# Designing a nanobody against a Chitinophagaceae acyltransferase domain protein

The target is the UDP-3-O-[3-hydroxymyristoyl] glucosamine N-acyltransferase non-repeat region domain-containing protein from a Chitinophagaceae bacterium.

Target sequence: MKFDKPVPLTEIAALINAELIGNTTAMATGLNEIHKVEHGDLVFVDHPKYYDTCIRSAASFIIINKQTDFPEEKALLITPDPFEAYQTLVRHFRPFMPSMKMISETSSAGEGMPRANE

Starting nanobody, numbered sequentially along the chain: QVQLVESGGGLVQAGGSLRLSCAASGRTFSDLLIAWFRQAPGKEREFVAAVRPTDYTEYADSVKGRFTISRDNAKNTVFLQMNSLKPEDTAVYYCAAKVAVPVGVRYRVEEYWGQGTQVTVSS

The predicted pose of the binder on its target:
């Protein structure tokens, strides 16, 4: 999932009630599953067995349930429930299904981008 | 420290409009995630609307199309324009803020609440 525009990590942290450490002035450009991650993406991990995989991935920012060592160019968002935090972000940033809003400058309707800016 | 002061509540007839204000002080306003909540008698506090530092807005389904949240960074104020008011909108309306603040080498989330303003919609 790619965001419409970059989002400050401090805003992400506030949305999911996470502590933030590392490259704290960076901006997230999306979130993805570990096998699809790109630079600028958030990923989550909640089991120590997979910490190294996520930290060594292309993901720039890791939503994690315990502090661990990580490269200084990355950041951790520390929260007790990384899966729920990730799902919260997905629901929040999920693109709305288009419902004819682009041709409806005379009417803004449906859950999504045109109605969100009224 | 952040202080939030609500204003603009009152009595209005059904179908009428009110504009609530939430003035913030004590920190850089542009960093705040600001939301409105409401609590009717005998009910739990419920989310109404939010505006993020990046100006994205979110609304509860029950108020979409009737309520508009906006922020004015020059005035350090968030507004809730409430149109087509119904008796079921009667509640105490609270302004709330969340912000990630630096604590040593990390950021932690702080949460602040105003004291509330009464909105009463008569039939």
């Amino acid at each position: 999932m790619k965001f419409d525009k970059p989002v400050p990590l401090t805003e992400i942290a506030a949305l999911i009630n996470a502590e933030l450490i590392g490259n704290t002035t960076a901006m997230a450009t999306g979130l993805n599953e570990i096998h699809k991650v790109e630079h600028g993406d958030l990923v989550f991990v909640d089991h120590p067995k997979y910490y190294d995989t996520c930290i060594r991935s292309a993901a720039s920012f890791i939503i994690i349930n315990k502090q661990t060592d990580f490269p200084e160019e990355k950041a951790l968002l520390i929260t007790p429930d990384p899966f729920e935090a990730y799902q919260t972000l997905v629901r929040h940033f999920r693109p709305f299904m288009p419902s004819m809003k682009m041709i409806s400058e005379t009417s803004s309707a449906g859950e999504g981008m045109p109605r969100a800016n009224e | 420290q952040v202080q939030l002061v609500e204003s603009g509540g009152g009595l209005v007839q059904a179908g009428g409009s009110l504009r609530l204000s939430c003035a913030a002080s004590g920190r850089t306003f542009s960093d705040l995630l600001i939301a409105w909540f409401r609590q009717a008698p005998g009910k739990e506090r419920e989310f109404v609307a939010a505006v993020r530092p990046t100006d994205y807005t979110e609304y509860a389904d029950s108020v979409k199309g009737r309520f508009t949240i906006s922020r004015d960074n020059a005035k350090n104020t968030v507004f809730l324009q409430m149109n087509s008011l119904k008796p079921e909108d009667t509640a105490v309306y609270y302004c709330a803020a969340k912000v990630a603040v630096p604590v040593g080498v990390r950021y932690r989330v702080e949460e602040y609440w105003g004291q509330g303003t009464q909105v009463t919609v008569s039939s």

All structures and binding effects described here are computed, not measured.

## CDR2 and CDR3 against the target's helices and strand

For the first design, R52Y with A100L, the model expects binding to fall sharply. In the starting nanobody, our template, Arg52 of CDR2 rests against target Leu15 and His92 and hydrogen-bonds to the histidine, while Ala100 of CDR3 meets target Thr10. The mutant cannot be placed reliably on the target. A rigid ring or a larger aliphatic group may crowd these helical surfaces, but their effects cannot be separated.

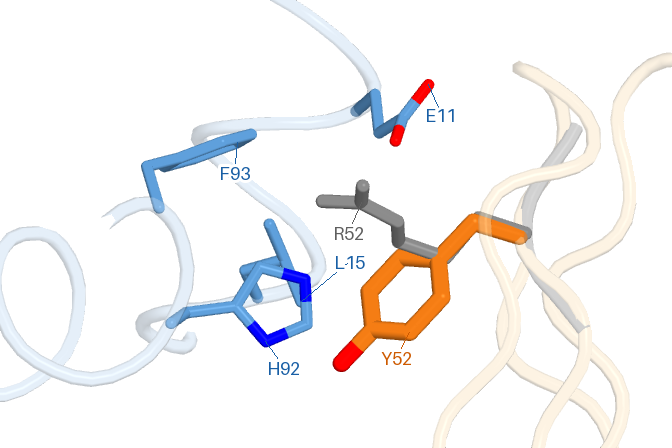
R52Y overlaid on the template pose near target Glu11, Leu15, His92 and Phe93, with the old side chain gray, the new one orange and target residues blue. Dashes in these pictures mark polar contacts in a single prediction; the text follows the consensus of the predictions, so the two can differ.

The prediction for A50N with E58R is a gain in binding. Binder Ala50 has no stable contact, whereas Asn50 grazes target His92. At binder position 58, a hydrogen bond to His92 gives way to packing against it, although the new arginine lies near the like charge of target Arg91. The nanobody also shifts, so the benefit may come from its overall seating. This design becomes the template.

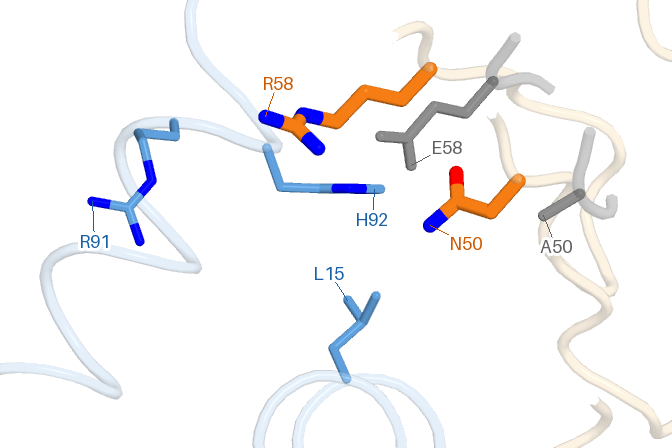
E58R and A50N beside target Leu15, Arg91 and His92.

Here N50V, R108S and E111Q are examined. Predicted binding is greatly diminished, and the template stays. Binder Arg108 lies along Glu19 of the target strand and forms a salt bridge that short, neutral serine cannot supply. Binder Asn50 makes only a light contact and Glu111 no lasting one, so the lost bridge is the likeliest cause, though the mutant has no dependable pose to inspect.

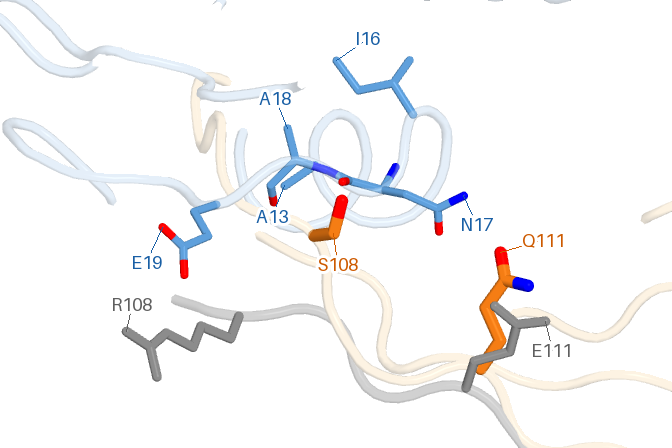
E111Q and R108S overlaid on the template pose near target Ala13, Asn17 and Glu19.

Modelled binding with R52Y, V105Y and R106L worsens greatly, leaving the template unchanged. In the shifted template, binder Arg52 pairs with target Glu11 and touches Leu15, His92 and Phe93, while binder Val105 brushes target Leu20. Binder Arg106 forms a salt bridge to target Glu19, leans on Ile21 and hydrogen-bonds to Gln67. Leucine can make neither polar interaction. Both designs containing Tyr52 lack a trustworthy pose, which casts suspicion on that ring without isolating it.

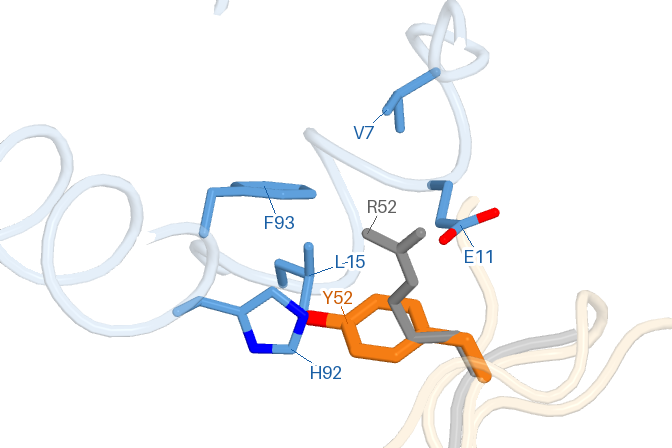
R52Y overlaid on the template pose among target Val7, Glu11, Leu15, His92 and Phe93.

## Binder position 107 and the target surface around Leu20

Combining N50L, R58K and Y107F brings a predicted loss in binding, so none is kept. Binder Leu50 grazes target His92 as asparagine does, and binder Lys58 exchanges packing on His92 for a hydrogen bond to the backbone of target Arg91. Like tyrosine, binder Phe107 sits against target Thr10, Leu20 and Thr24 and hydrogen-bonds to Leu20, backbone to backbone. These modest differences do not clearly explain the loss.

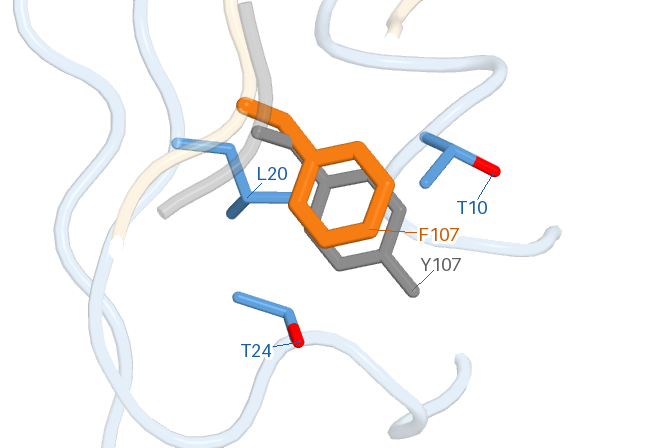
Y107F beside target Thr10, Leu20 and Thr24.

For N50T with Y107N, binding is expected to fall steeply, and the template stands. No reliable pose emerges. Threonine alters a binder position that only skims target His92, whereas asparagine removes the ring covering target Thr10, Leu20 and Thr24. A backbone hydrogen bond needs no particular side chain in principle, but side-chain packing may hold this loop in position to form it.

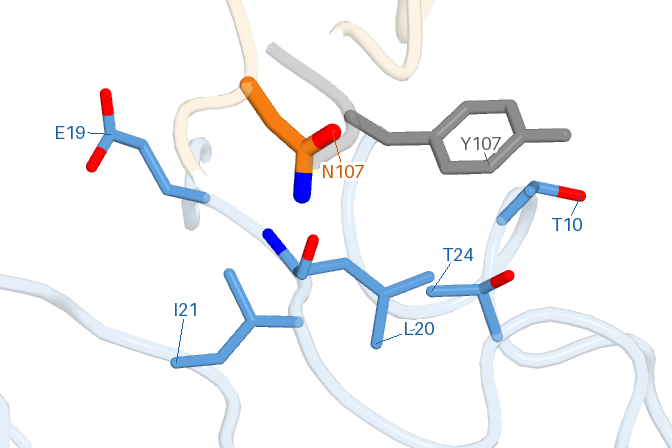
Y107N overlaid on the template pose near target Thr10, Leu20, Ile21 and Thr24.

The computed result for R58T with Y107S is a large loss of binding, and neither is carried forward. Both mutations shorten binder side chains that pack against the target, Arg58 at His92 and Tyr107 around Leu20, and again the complex cannot be modelled with confidence. Together with the previous design, this suggests that small polar residues suit position 107 poorly, although each comes with another mutation.

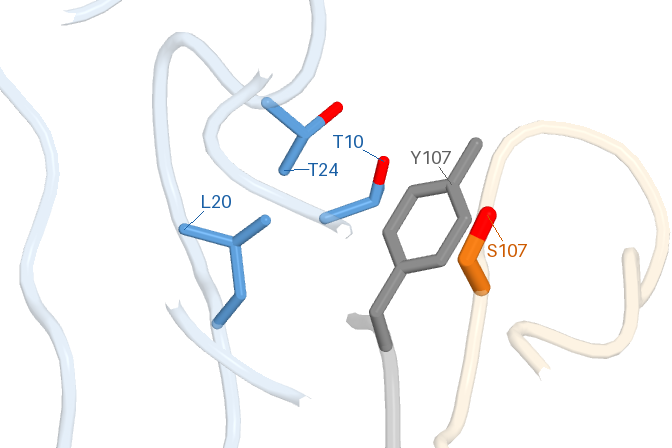
Y107S overlaid on the template pose near target Thr10, Leu20 and Thr24.

## CDR2 near target Glu11, CDR3 along the strand

Next, N50A and R52S are examined. Predicted binding is enhanced. Binder Ala50 gives up the light touch on target His92, and binder Ser52 replaces arginine's broad packing and salt bridge with a hydrogen bond to target Glu11. The pose shifts: binder Thr54 gains backbone hydrogen bonds to target Lys5 and Glu11 and packs against Glu11, while binder Arg58 leaves target His92 and the repelling Arg91. A smaller residue at 52 plausibly lets CDR2 settle differently. This becomes the template, differing from the start by R52S and E58R.

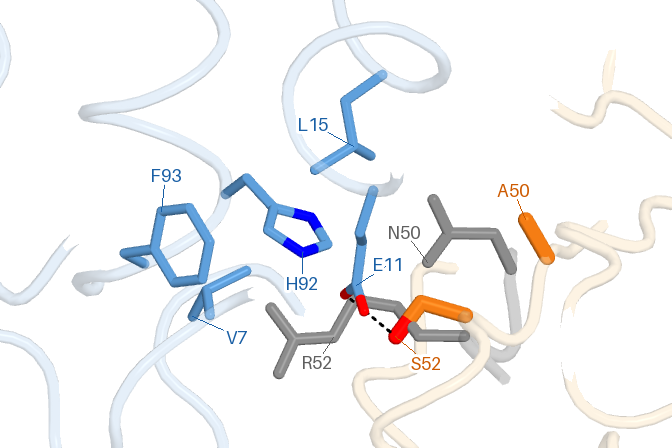
R52S and N50A near target Val7, Glu11, Leu15, His92 and Phe93.

Computed binding with Y59H and Y107M holds roughly level, so the template is retained. Neither residue at binder position 59 engages the target steadily. Binder Met107 keeps the backbone bond to target Leu20 and the packing on Leu20 and Thr24 but loses Thr10, while binder Val109 picks up target Ala13. A long, flexible hydrophobic side chain can apparently stand in for the ring.

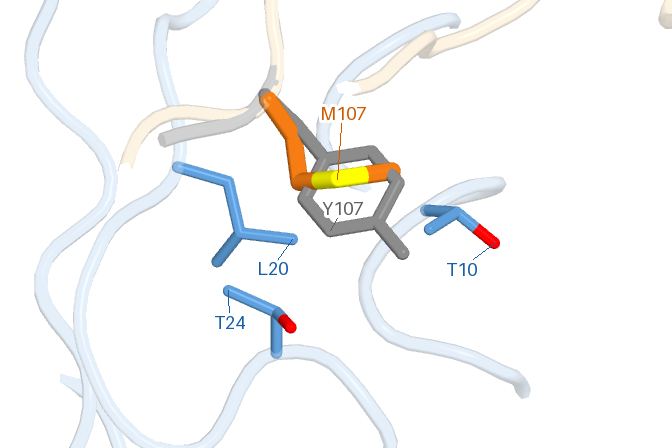
Y107M beside target Thr10, Leu20 and Thr24.

Pairing D55I with R106Q brings a large predicted loss in binding, and both are dropped. Binder position 55 has no stable contact before or after. Binder Gln106 still touches target Glu19 and Ile21 but lacks the salt bridge and the hydrogen bond to Gln67. In CDR1, Leu33 also loses target Ala14. The missing polar interactions may contribute, as may an effect of isoleucine on the shape of CDR2.

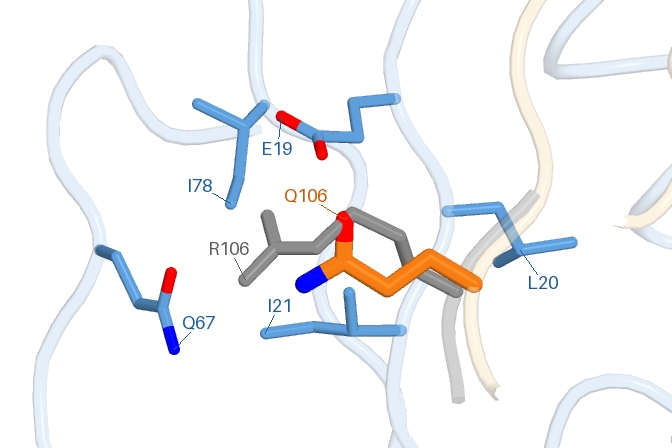
R106Q near target Glu19, Ile21 and Gln67.

For A50N with Y56F, the model expects binding to rise. Binder Tyr56 contacts target His92 and Phe93. Phenylalanine keeps both and also reaches Asp4, Lys5 and Val7 in the target's N-terminal loop, perhaps because a ring without a hydroxyl is easier to bury there. Binder Asn50 adds glancing contacts with target Leu15 and His92 and may share the credit. Both mutations enter the template.

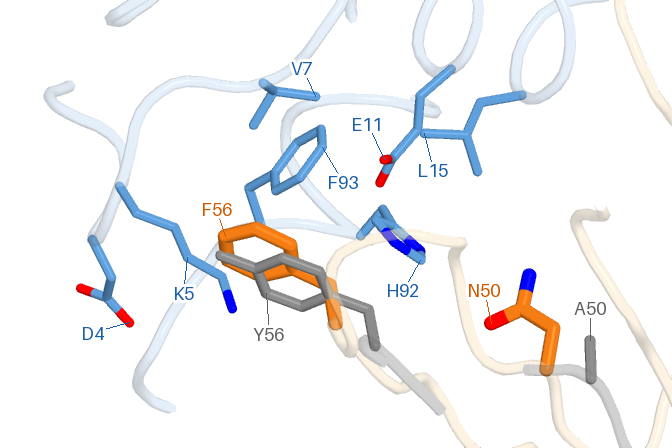
Y56F and A50N among target Asp4, Lys5, Val7, Leu15, His92 and Phe93.

The prediction for P53N with Y107F is a loss of binding, so the template stays. Binder Asn53 touches target Glu11 as proline does, and binder Phe107 reproduces tyrosine's contacts, leaving the result unexplained at the interface. Removing proline may loosen CDR2. Phe107 has now appeared in two poorer designs, but the tolerated methionine argues against a strict need for tyrosine's hydroxyl.

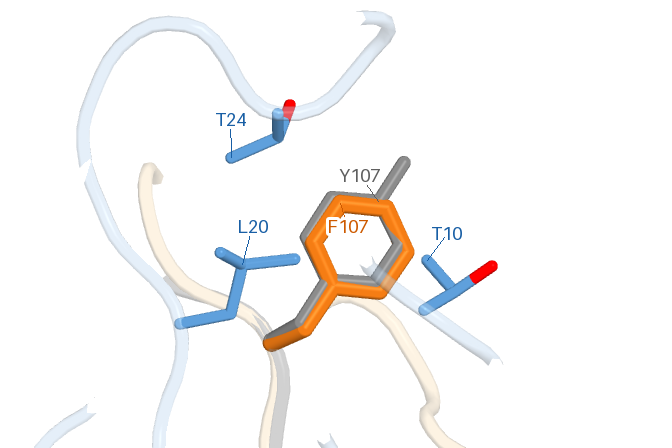
Y107F against target Thr10, Leu20 and Thr24.

## Binder position 106 and target Glu19, Ile21 and Gln67

Here D55N and R106G are examined. Predicted binding is diminished, and neither is kept. Binder position 55 brushes target Lys5 either way. Binder Gly106 loses arginine's bonds to target Glu19 and Gln67 and only skims Leu20 and Ile21, although binder Val109 gains target Ala13. Uncovering this patch is a plausible cost. The drop is smaller than in the Gln106 design, but the template and the partner mutation both differ.

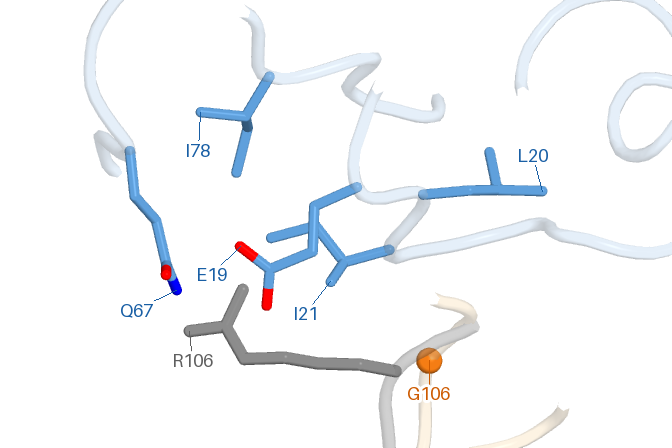
R106G near target Glu19, Leu20, Ile21 and Gln67.

Modelled binding with S52L, R58Y and R106Y improves. Binder Leu52 trades serine's contacts with target Glu11 for packing against His92 and Phe93, rings that suit a nonpolar partner. Binder Arg58 has by now returned to target Arg91 and His92, and tyrosine keeps that packing without the positive charge. Binder Tyr106 gives up the salt bridge but covers target Glu19, Ile21 and Gln67 and still hydrogen-bonds to Gln67.

Elsewhere, binder Asn50 gains a hydrogen bond to target His92 as binder Phe56 leaves it, and binder Val105 meets target Ile21. No single mutation can be credited, and all three enter the template.

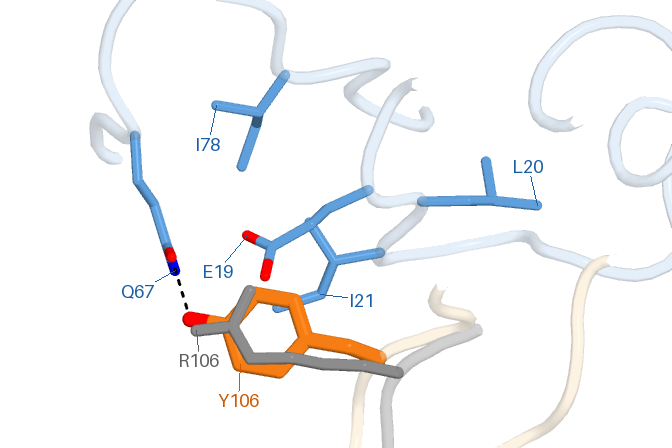
R106Y near target Glu19, Ile21, Gln67 and Ile78.

Introducing N50A and Y106R brings a large predicted loss in binding, and the template stands. Binder Ala50 cannot hydrogen-bond to target His92. Binder Arg106 restores the salt bridge to target Glu19, yet binder Val105 loses target Ile21, and target Ala14 loses both its packing with binder Leu33 and its hydrogen bond from binder Lys98. Ala50 and Arg106 both belong to an earlier improved design, so their value appears to depend on the surrounding residues.

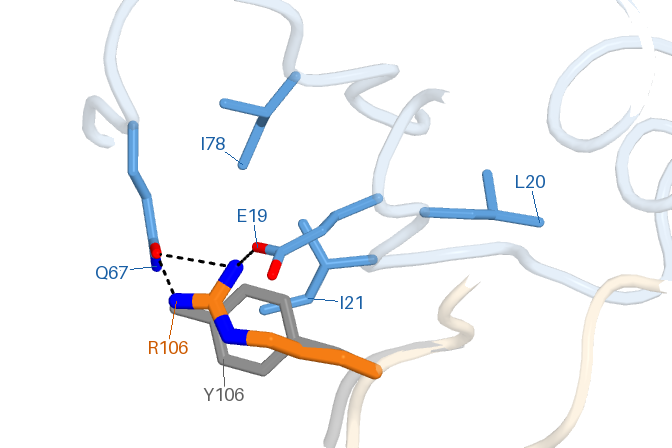
Y106R near target Glu19, Ile21, Gln67 and Ile78.

## The whole interface

The best design carries A50N, R52L, Y56F, E58Y and R106Y. It is predicted to bind far better than the starting nanobody, with a confidently modelled interface.

Final sequence: QVQLVESGGGLVQAGGSLRLSCAASGRTFSDLLIAWFRQAPGKEREFVANVLPTDFTYYADSVKGRFTISRDNAKNTVFLQMNSLKPEDTAVYYCAAKVAVPVGVYYRVEEYWGQGTQVTVSS

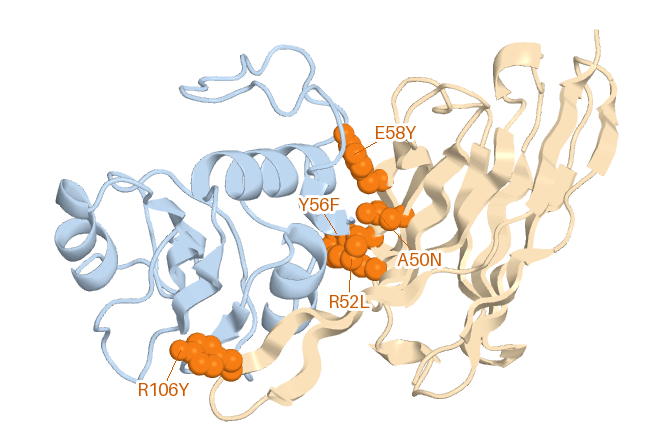
The final complex, with the target pale blue, the binder pale orange and side chains that differ from the start as orange spheres.

In CDR2, the predictions favor uncharged side chains around target Arg91, His92 and Phe93: a hydrogen-bonding Asn50, an aliphatic Leu52, and aromatic Phe56 and Tyr58. Binder Pro53 and Thr54 hold target Glu11, while binder Leu33, Lys98 and Val109 gather around target Ala14.

In CDR3, they favor a large residue at 106 that covers target Ile21 and hydrogen-bonds to Gln67, tyrosine or methionine at 107 over target Leu20, and a positive Arg108 paired with target Glu19.

They disfavor designs with tyrosine at 52, glutamine or glycine at 106, small polar residues at 107 or 108 and, less strongly, phenylalanine at 107. Because every design changes several residues at once, each of these preferences remains an inference.